The target is a DUF1492 domain-containing protein: MTLTEISRYFHLNETIQKNREALKFLRERAEPAAPSLNGMPHASGVKDSTGRLAVEIADMDARITYLEEQAEQERDKAVAFCATIQDARLYLIFRLRFVRCLTWAEVADLLGDYYTEEGVCRMAYNYLAKTEKEKPTAQSA

The starting antibody Fv, numbered sequentially along each chain, is: VH: QVQLVQSGAEVKKPGASVKVSCKAFGYIFIDYDIHWVRQAPGQGLEWVGWIDPLVGLTRYAQKFQGRVTMTRDTSISTAYMELSRLRSDDTAVYYCAREKSGSKSGLDSWGQGTMVTVSS VL: DIQMTQSPSSVSASVGDRVTIACQASQYIYRKLNWYQQRPGKAPQLLIYKASRLQSGVPSRFSGSGSGTDFTLTINSLQPEDFATYYCQQSEGKSYTFGGGTKLEIK

Predicted structure:
């Protein structure tokens, strides 16, 4: 398991959030006009732009659905890797970072005063490097 | 087999507190959030709040802020909900239910419910 | 809080009928809508999550559709065990909320 692989769920969540914010923006542009403070509603002649926005909204919604499906699969992979970690402290660090998607600062804060952001990050990276070196030469069947 | 087993029925007077337990079986307790949902007699379902058992983070419905406390003991895979300053309209069945953390995949296993009766 | 409006509040139907139950959110919830079945005296059970995904062990006669604010639960070819109360629930907001329920009764 590499850092890139175990981080996929974390980064997918960031991408999903960005796409959800973009969809929210598109939906706000597509909403029927409400009376303004000066009492002027939007004109009814926006049907073509409304149709294009409806297609864009549908496309973005489908993209978010796809990303959420990929995120579920990557979450399951991250959880399965965490289950192989025998050291309780490393298990907790990996779960907080890669399954709960916390920042390294948040992980350190939750572990208590003896942990620093750099320290927990280094512990995780060192473990991943160790497990890559210890991979069996014969692939597991 | 996944199972959530709750503590037994409680009868309380107004102003008292109640603490309901929910013991988890058959799965990794810290992988799932525990939600609490109540149902007054003849009424619908009402969400009370949830706890993330890994770190003990909680969120409560606004209606229960200041009266509810959710805790857990990971060593015995048990979640708790304590509701204080009980009123007669707190009379309900209280359910615990789990949801896979971070997935929004629904409350996929429920406890049997705990009847809490508040009467003078 | 996001309000969930469920309709109808009750419906009478016969075995073999097709029934549709509607749920409307007061805000955009994407596909973060779940459906539950509750039999009398029992805890609710998850039927459908993320608007349209069938929970493991749930019969294929149940289906869900919709996104955004308008959602439906459809039960094709009702069976005797389907007479229960059905709830929708949103998971987009900070607080989860349920619809008021739809009681499905034998005609």
């Amino acid at each position: 398991m590499t850092l890139t692989e175990i981080s996929r769920y974390f980064h997918l969540n960031e991408t999903i959030q960005k796409n959800r914010e973009a969809l929210k923006f598109l939906r706000e542009r597509a909403e029927p006009a409400a009376p303004s403070l000066n009492g002027m509603p939007h004109a009814s002649g926006v049907k073509d732009s409304t149709g294009r926005l409806a297609v864009e909204i549908a496309d973005m919604d489908a993209r978010i659905t796809y990303l959420e499906e990929q995120a579920e699969q990557e979450r399951d992979k991250a959880v399965a890797f965490c289950a192989t970690i025998q050291d309780a402290r490393l298990y907790l660090i990996f779960r907080l970072r890669f399954v709960r998607c916390l920042t390294w600062a948040e992980v350190a804060d939750l572990l208590g005063d003896y942990y620093t952001e750099e320290g927990v990050c280094r512990m995780a990276y060192n473990y991943l490097a160790k497990t890559e070196k210890e991979k069996p030469t014969a692939q597991s069947a | 087999q996944v199972q959530l087993v709750q503590s037994g029925a409680e009868v309380k007077k107004p102003g008292a507190s109640v603490k309901v337990s929910c013991k988890a079986f058959g799965y990794i307790f810290i992988d799932y959030d525990i939600h609490w949902v109540r149902q007054a007699p003849g009424q619908g379902l009402e969400w009370v709040g949830w706890i993330d058992p890994l770190v003990g983070l909680t969120r409560y419905a606004q209606k229960f802020q200041g009266r509810v406390t959710m805790t857990r003991d990971t060593s015995i895979s048990t979640a708790y909900m304590e509701l204080s300053r009980l009123r007669s309209d707190d009379t309900a069945v209280y359910y615990c239910a789990r949801e896979k953390s971070g997935s929004k995949s629904g409350l996929d296993s429920w406890g049997q419910g705990t009847m809490v009766t508040v009467s003078s | 809080d996001i309000q969930m409006t469920q309709s109808p509040s009750s419906v009478s139907a016969s075995v073999g009928d097709r029934v549709t139950i509607a749920c409307q959110a007061s805000q955009y919830i994407y596909r973060k809508l779940n459906w539950y079945q509750q039999r009398p005296g029992k805890a609710p059970q998850l039927l459908i999550y993320k608007a349209s995904r069938l929970q493991s062990g749930v019969p294929s006669r149940f289906s869900g559709s919709g996104s955004g604010t308008d959602f439906t639960l459809t039960i094709n070819s009702l069976q005797p065990e389907d007479f229960a109360t059905y709830y929708c629930q949103q998971s987009e907001g900070k607080s989860y909320t349920f619809g008021g329920g739809t009681k499905l009764e034998i005609k």

Every structure and binding effect here is a computed prediction, not a measurement.

The first mutant pairs VH D31M with VL R31W. The starting design, our baseline, has no reliable docking position, so its contacts are unknown. The pair is predicted to be deleterious. Trading these charges for hydrophobic side chains leaves the placement uncertain, with no contacts to explain why.

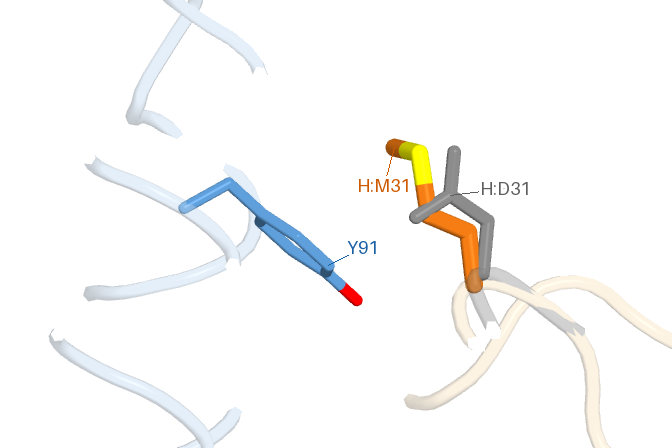
VH D31M near target Y91, with the old side chain gray, the new one orange and the target blue. Dashes in these pictures mark polar contacts in a single prediction; the description keeps to bonds found in a majority of the models.

Next come VH D31F and VL Y30F, adding one aromatic ring and removing another's hydroxyl. Again the prediction is deleterious, and the complex remains too uncertain to interpret.

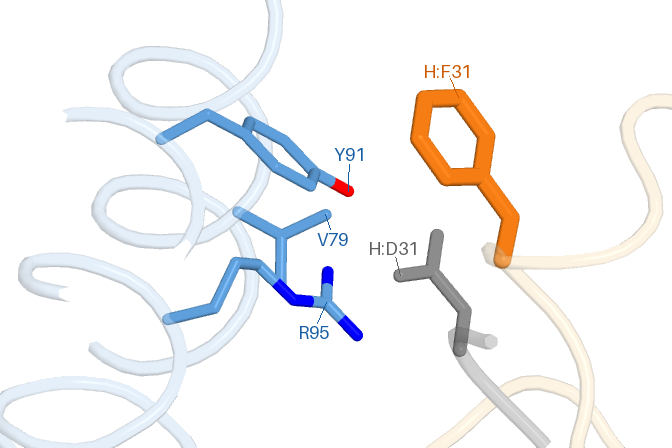
VH D31F near target V79, Y91 and R95.

VH D31I and VH S101G introduce a branched hydrophobe and a flexible glycine. This mutant is also predicted to be deleterious, with no dependable pose. Hydrophobic residues at VH 31 look unhelpful, although none is tested alone.

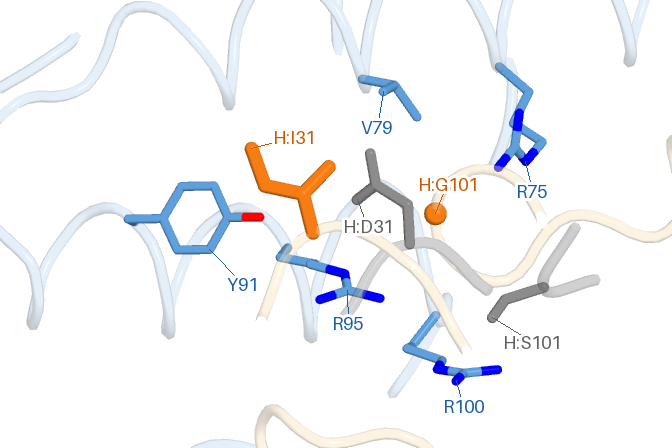
VH D31I and S101G near target R75, R95 and R100.

Still on the starting design, VH I30T in CDR-H1 accompanies VH D52Y in CDR-H2. They are predicted to be strongly beneficial and become the baseline. The antibody now docks convincingly: VH Y52 rests against target L96 and R100, while VH T30 grazes target Y91 and R95. A tyrosine ring suits both leucine and arginine's long side chain, which probably helps anchor the complex, though the substitutions share the credit.

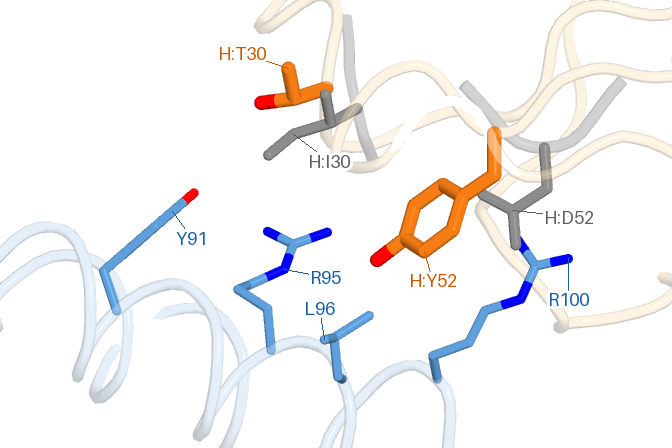
VH I30T and D52Y with target Y91, R95, L96 and R100.

VH T30E puts a charge at that grazing contact, while VL Y30H replaces a ring lying against target R20 and K24. The predicted effect is strongly deleterious. The docking becomes uncertain again, so contacts cannot tell us which substitution is responsible.

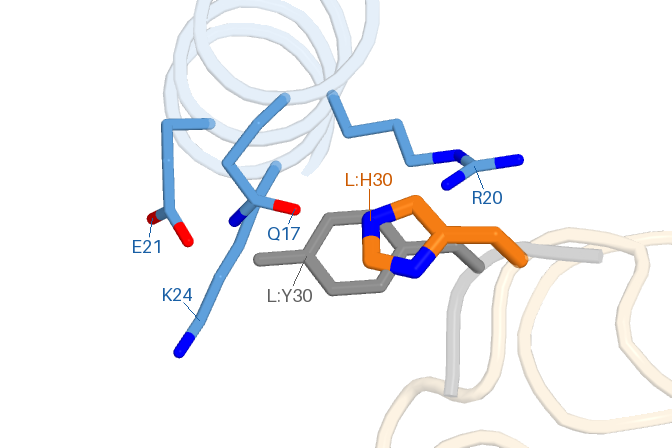
VL Y30H near target R20 and K24.

The next mutant combines VH D31G and VH S101D. In the baseline, VH D31 forms a salt bridge with target R95, and VH S101, in CDR-H3, hydrogen-bonds to target R100 and through its backbone to target R75. The combination is predicted to be beneficial and is carried forward. VH D101 keeps the backbone bond, leans on target R100 and forms salt bridges with target R75 and R95, while VH G31 only brushes the latter. The negative charge has effectively moved between loops, apparently to a better spot among the arginines.

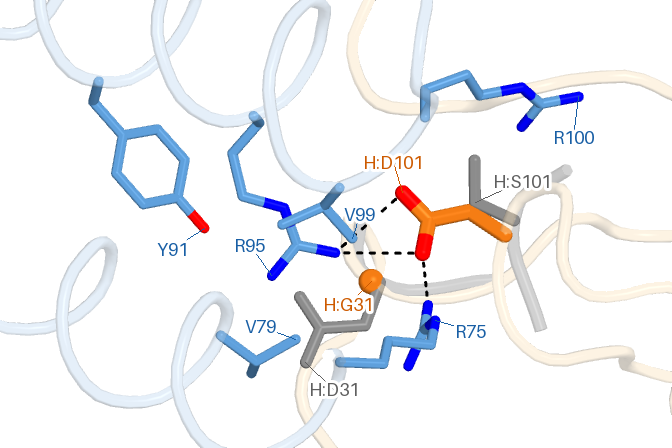
VH S101D and D31G with target R75, R95 and R100.

VH D33W replaces an aspartate paired with target R100, and VL K50Y replaces a lysine just reaching target E72. Together they are predicted to be strongly deleterious. No reliable pose remains; lost charge pairing and added bulk are both plausible causes.

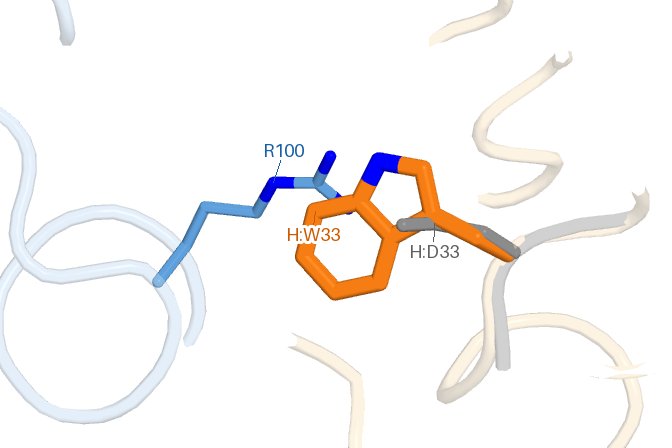
VH D33W overlaid on the baseline pose beside target R100.

VH G31D restores aspartate where glycine skims target R95, and VH D101L replaces the aspartate bridging target R75 and R95. The prediction is strongly deleterious. VH D31 recovers its salt bridge, and VH L101 keeps the backbone bond and the contact with target R100, but leucine cannot pair with a charge. VH K100 also sits close to the like-charged target R75. Added contacts from VH T30 and W50 apparently cannot compensate.

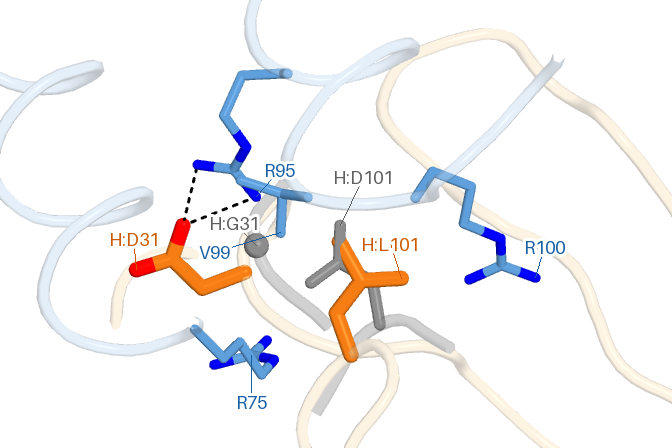
VH D101L and G31D with target R75, R95 and R100.

At the same two sites, VH G31N now accompanies VH D101L. This too is predicted to be strongly deleterious. VH N31 hydrogen-bonds to target R95, but VH 101 loses its salt bridges and backbone bond, VH Y52 slips off target L96, and VH K100 again approaches target R75. Losing VH D101 is the common thread and the likely cause.

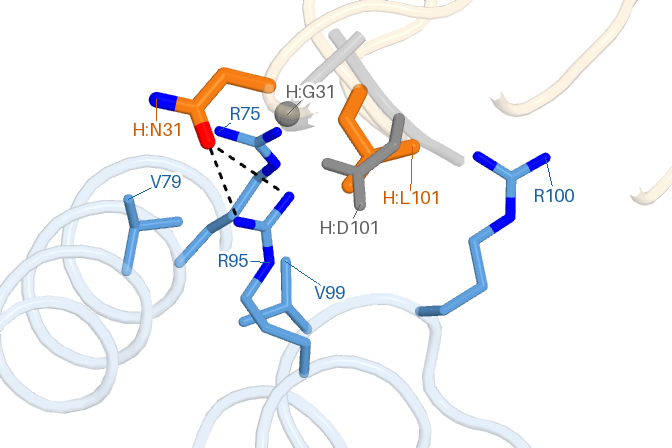
VH D101L and G31N with target R75, R95 and R100.

VH T30W enlarges a residue lightly touching target Y91. Its partner, VL Y30Q, replaces a tyrosine that now rests on target R20 and L23 and hydrogen-bonds to that arginine's backbone. The mutant is predicted to be deleterious. VH W30 packs against and hydrogen-bonds to target Y91, VL Q30 contacts target R20 and I64, and VL E92 gains a salt bridge to target R20. These gains may not repay the loss of the tyrosine.

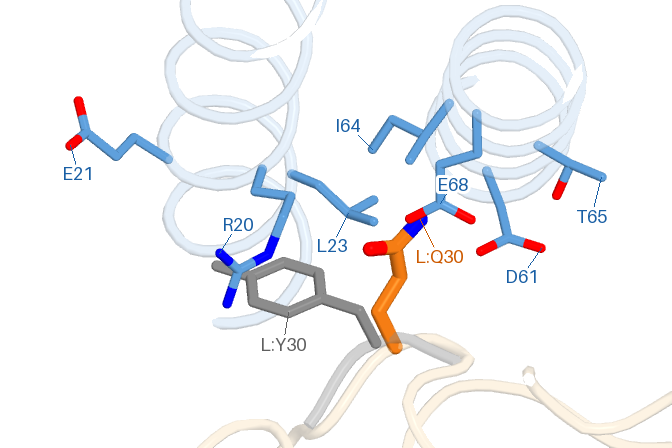
VL Y30Q with target R20, L23 and I64.

VH Y52D reverts the ring covering target L96 and R100, while VL E92D shortens a side chain with no lasting target contact. A strongly deleterious effect is predicted. VH D52 gains a salt bridge to target R100 but leaves the leucine, and VL D92 stays unengaged. This suggests that aromatic packing matters more at VH 52 than another charge pair.

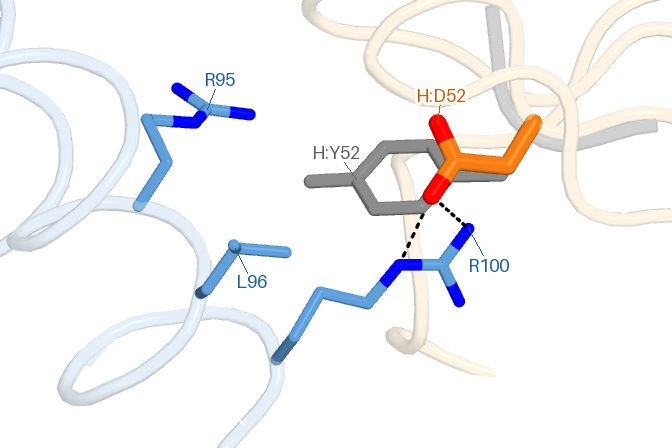
VH Y52D with target R95, L96 and R100.

In CDR-H3, VH G102K replaces a glycine skimming target R100, and VH K104Y replaces a lysine without a steady partner. The pair is predicted to be strongly deleterious. VH Y104 hydrogen-bonds to target N13 and lies against target E68, but VH K102 brings positive charge beside target R100. VH D101 also loses its backbone bond to target R75 and its salt bridge to target R95, so repulsion and a disturbed loop probably outweigh the gains.

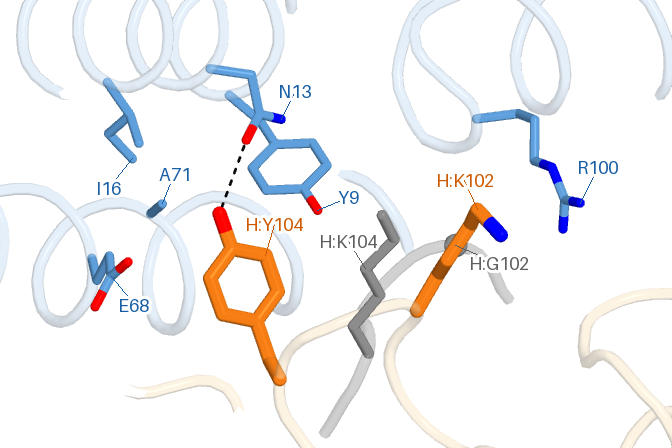
VH K104Y and G102K with target N13, E68 and R100.

VL Y28E changes a CDR-L1 tyrosine resting on target L23 and R27, and VL Y49N changes a framework tyrosine brushing target E72. This mutant is predicted to be beneficial and becomes the baseline. VL E28 forms a salt bridge with target R27, which also gains a hydrogen bond from VL S67, and VL Y30 settles against target K24. VL N49 makes no lasting contact, so the new charge pair is the likelier explanation, though it is not isolated.

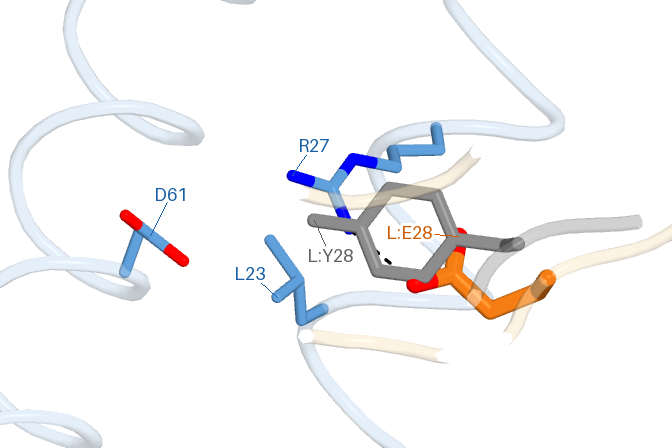
VL Y28E with target L23, R27 and D61.

VH D33F and VH Y52T replace, respectively, the salt bridge to target R100 and the ring against target L96 and R100. The predicted outcome is strongly deleterious. The antibody no longer docks reliably, plausibly because that arginine loses both partners at once.

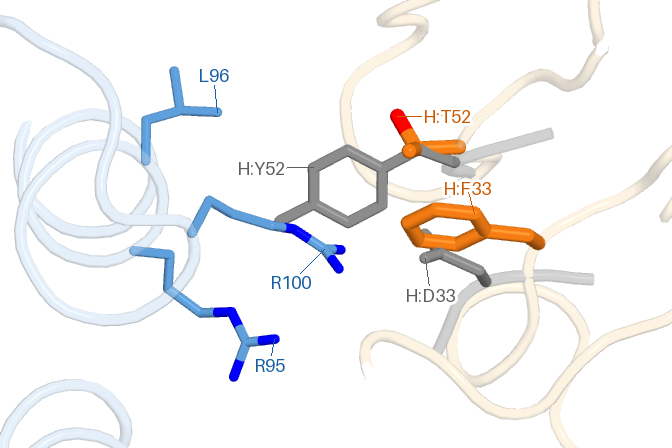
VH Y52T and D33F near target R95, L96 and R100.

The best design carries VH I30T, D31G, D52Y and S101D with VL Y28E and Y49N. It has a confidently modelled interface and is predicted to be far better than the start.

Its sequence is: VH: QVQLVQSGAEVKKPGASVKVSCKAFGYIFTGYDIHWVRQAPGQGLEWVGWIYPLVGLTRYAQKFQGRVTMTRDTSISTAYMELSRLRSDDTAVYYCAREKDGSKSGLDSWGQGTMVTVSS VL: DIQMTQSPSSVSASVGDRVTIACQASQEIYRKLNWYQQRPGKAPQLLINKASRLQSGVPSRFSGSGSGTDFTLTINSLQPEDFATYYCQQSEGKSYTFGGGTKLEIK

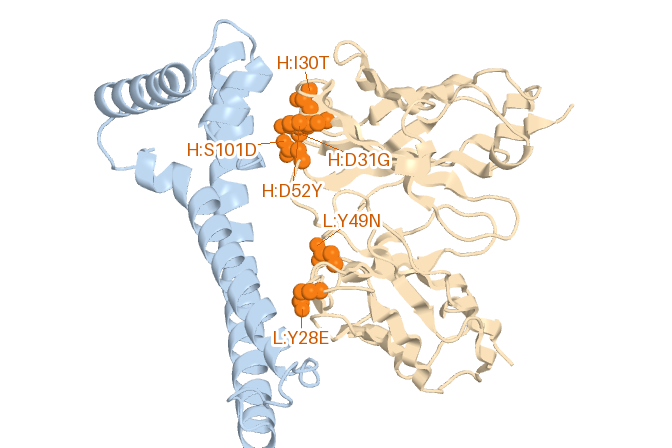
The final complex, with the target pale blue, the binder pale orange and the substituted side chains as orange spheres.

Against this helical, arginine-rich surface, the predictions favor well-placed acids: VH D101 between target R75 and R95, VH D33 at target R100, and VL E28 at target R27. They also favor tyrosine at VH 52 against target L96 and R100, and at VL 30 against target R20 and K24.

The modelled interface further uses hydrophobic VH L54 and V55 to cover target Y91, L92 and L96. Basic side chains meet the target's acids, with VH K100, VL K50 and VL R53 at target E72, and VL R31 at target D61.

The predictions argue against hydrophobic replacements for VH D33 or D101, against giving up either tyrosine, and against positive charge at VH 102. New contacts elsewhere do not appear to make up for disturbing these anchors.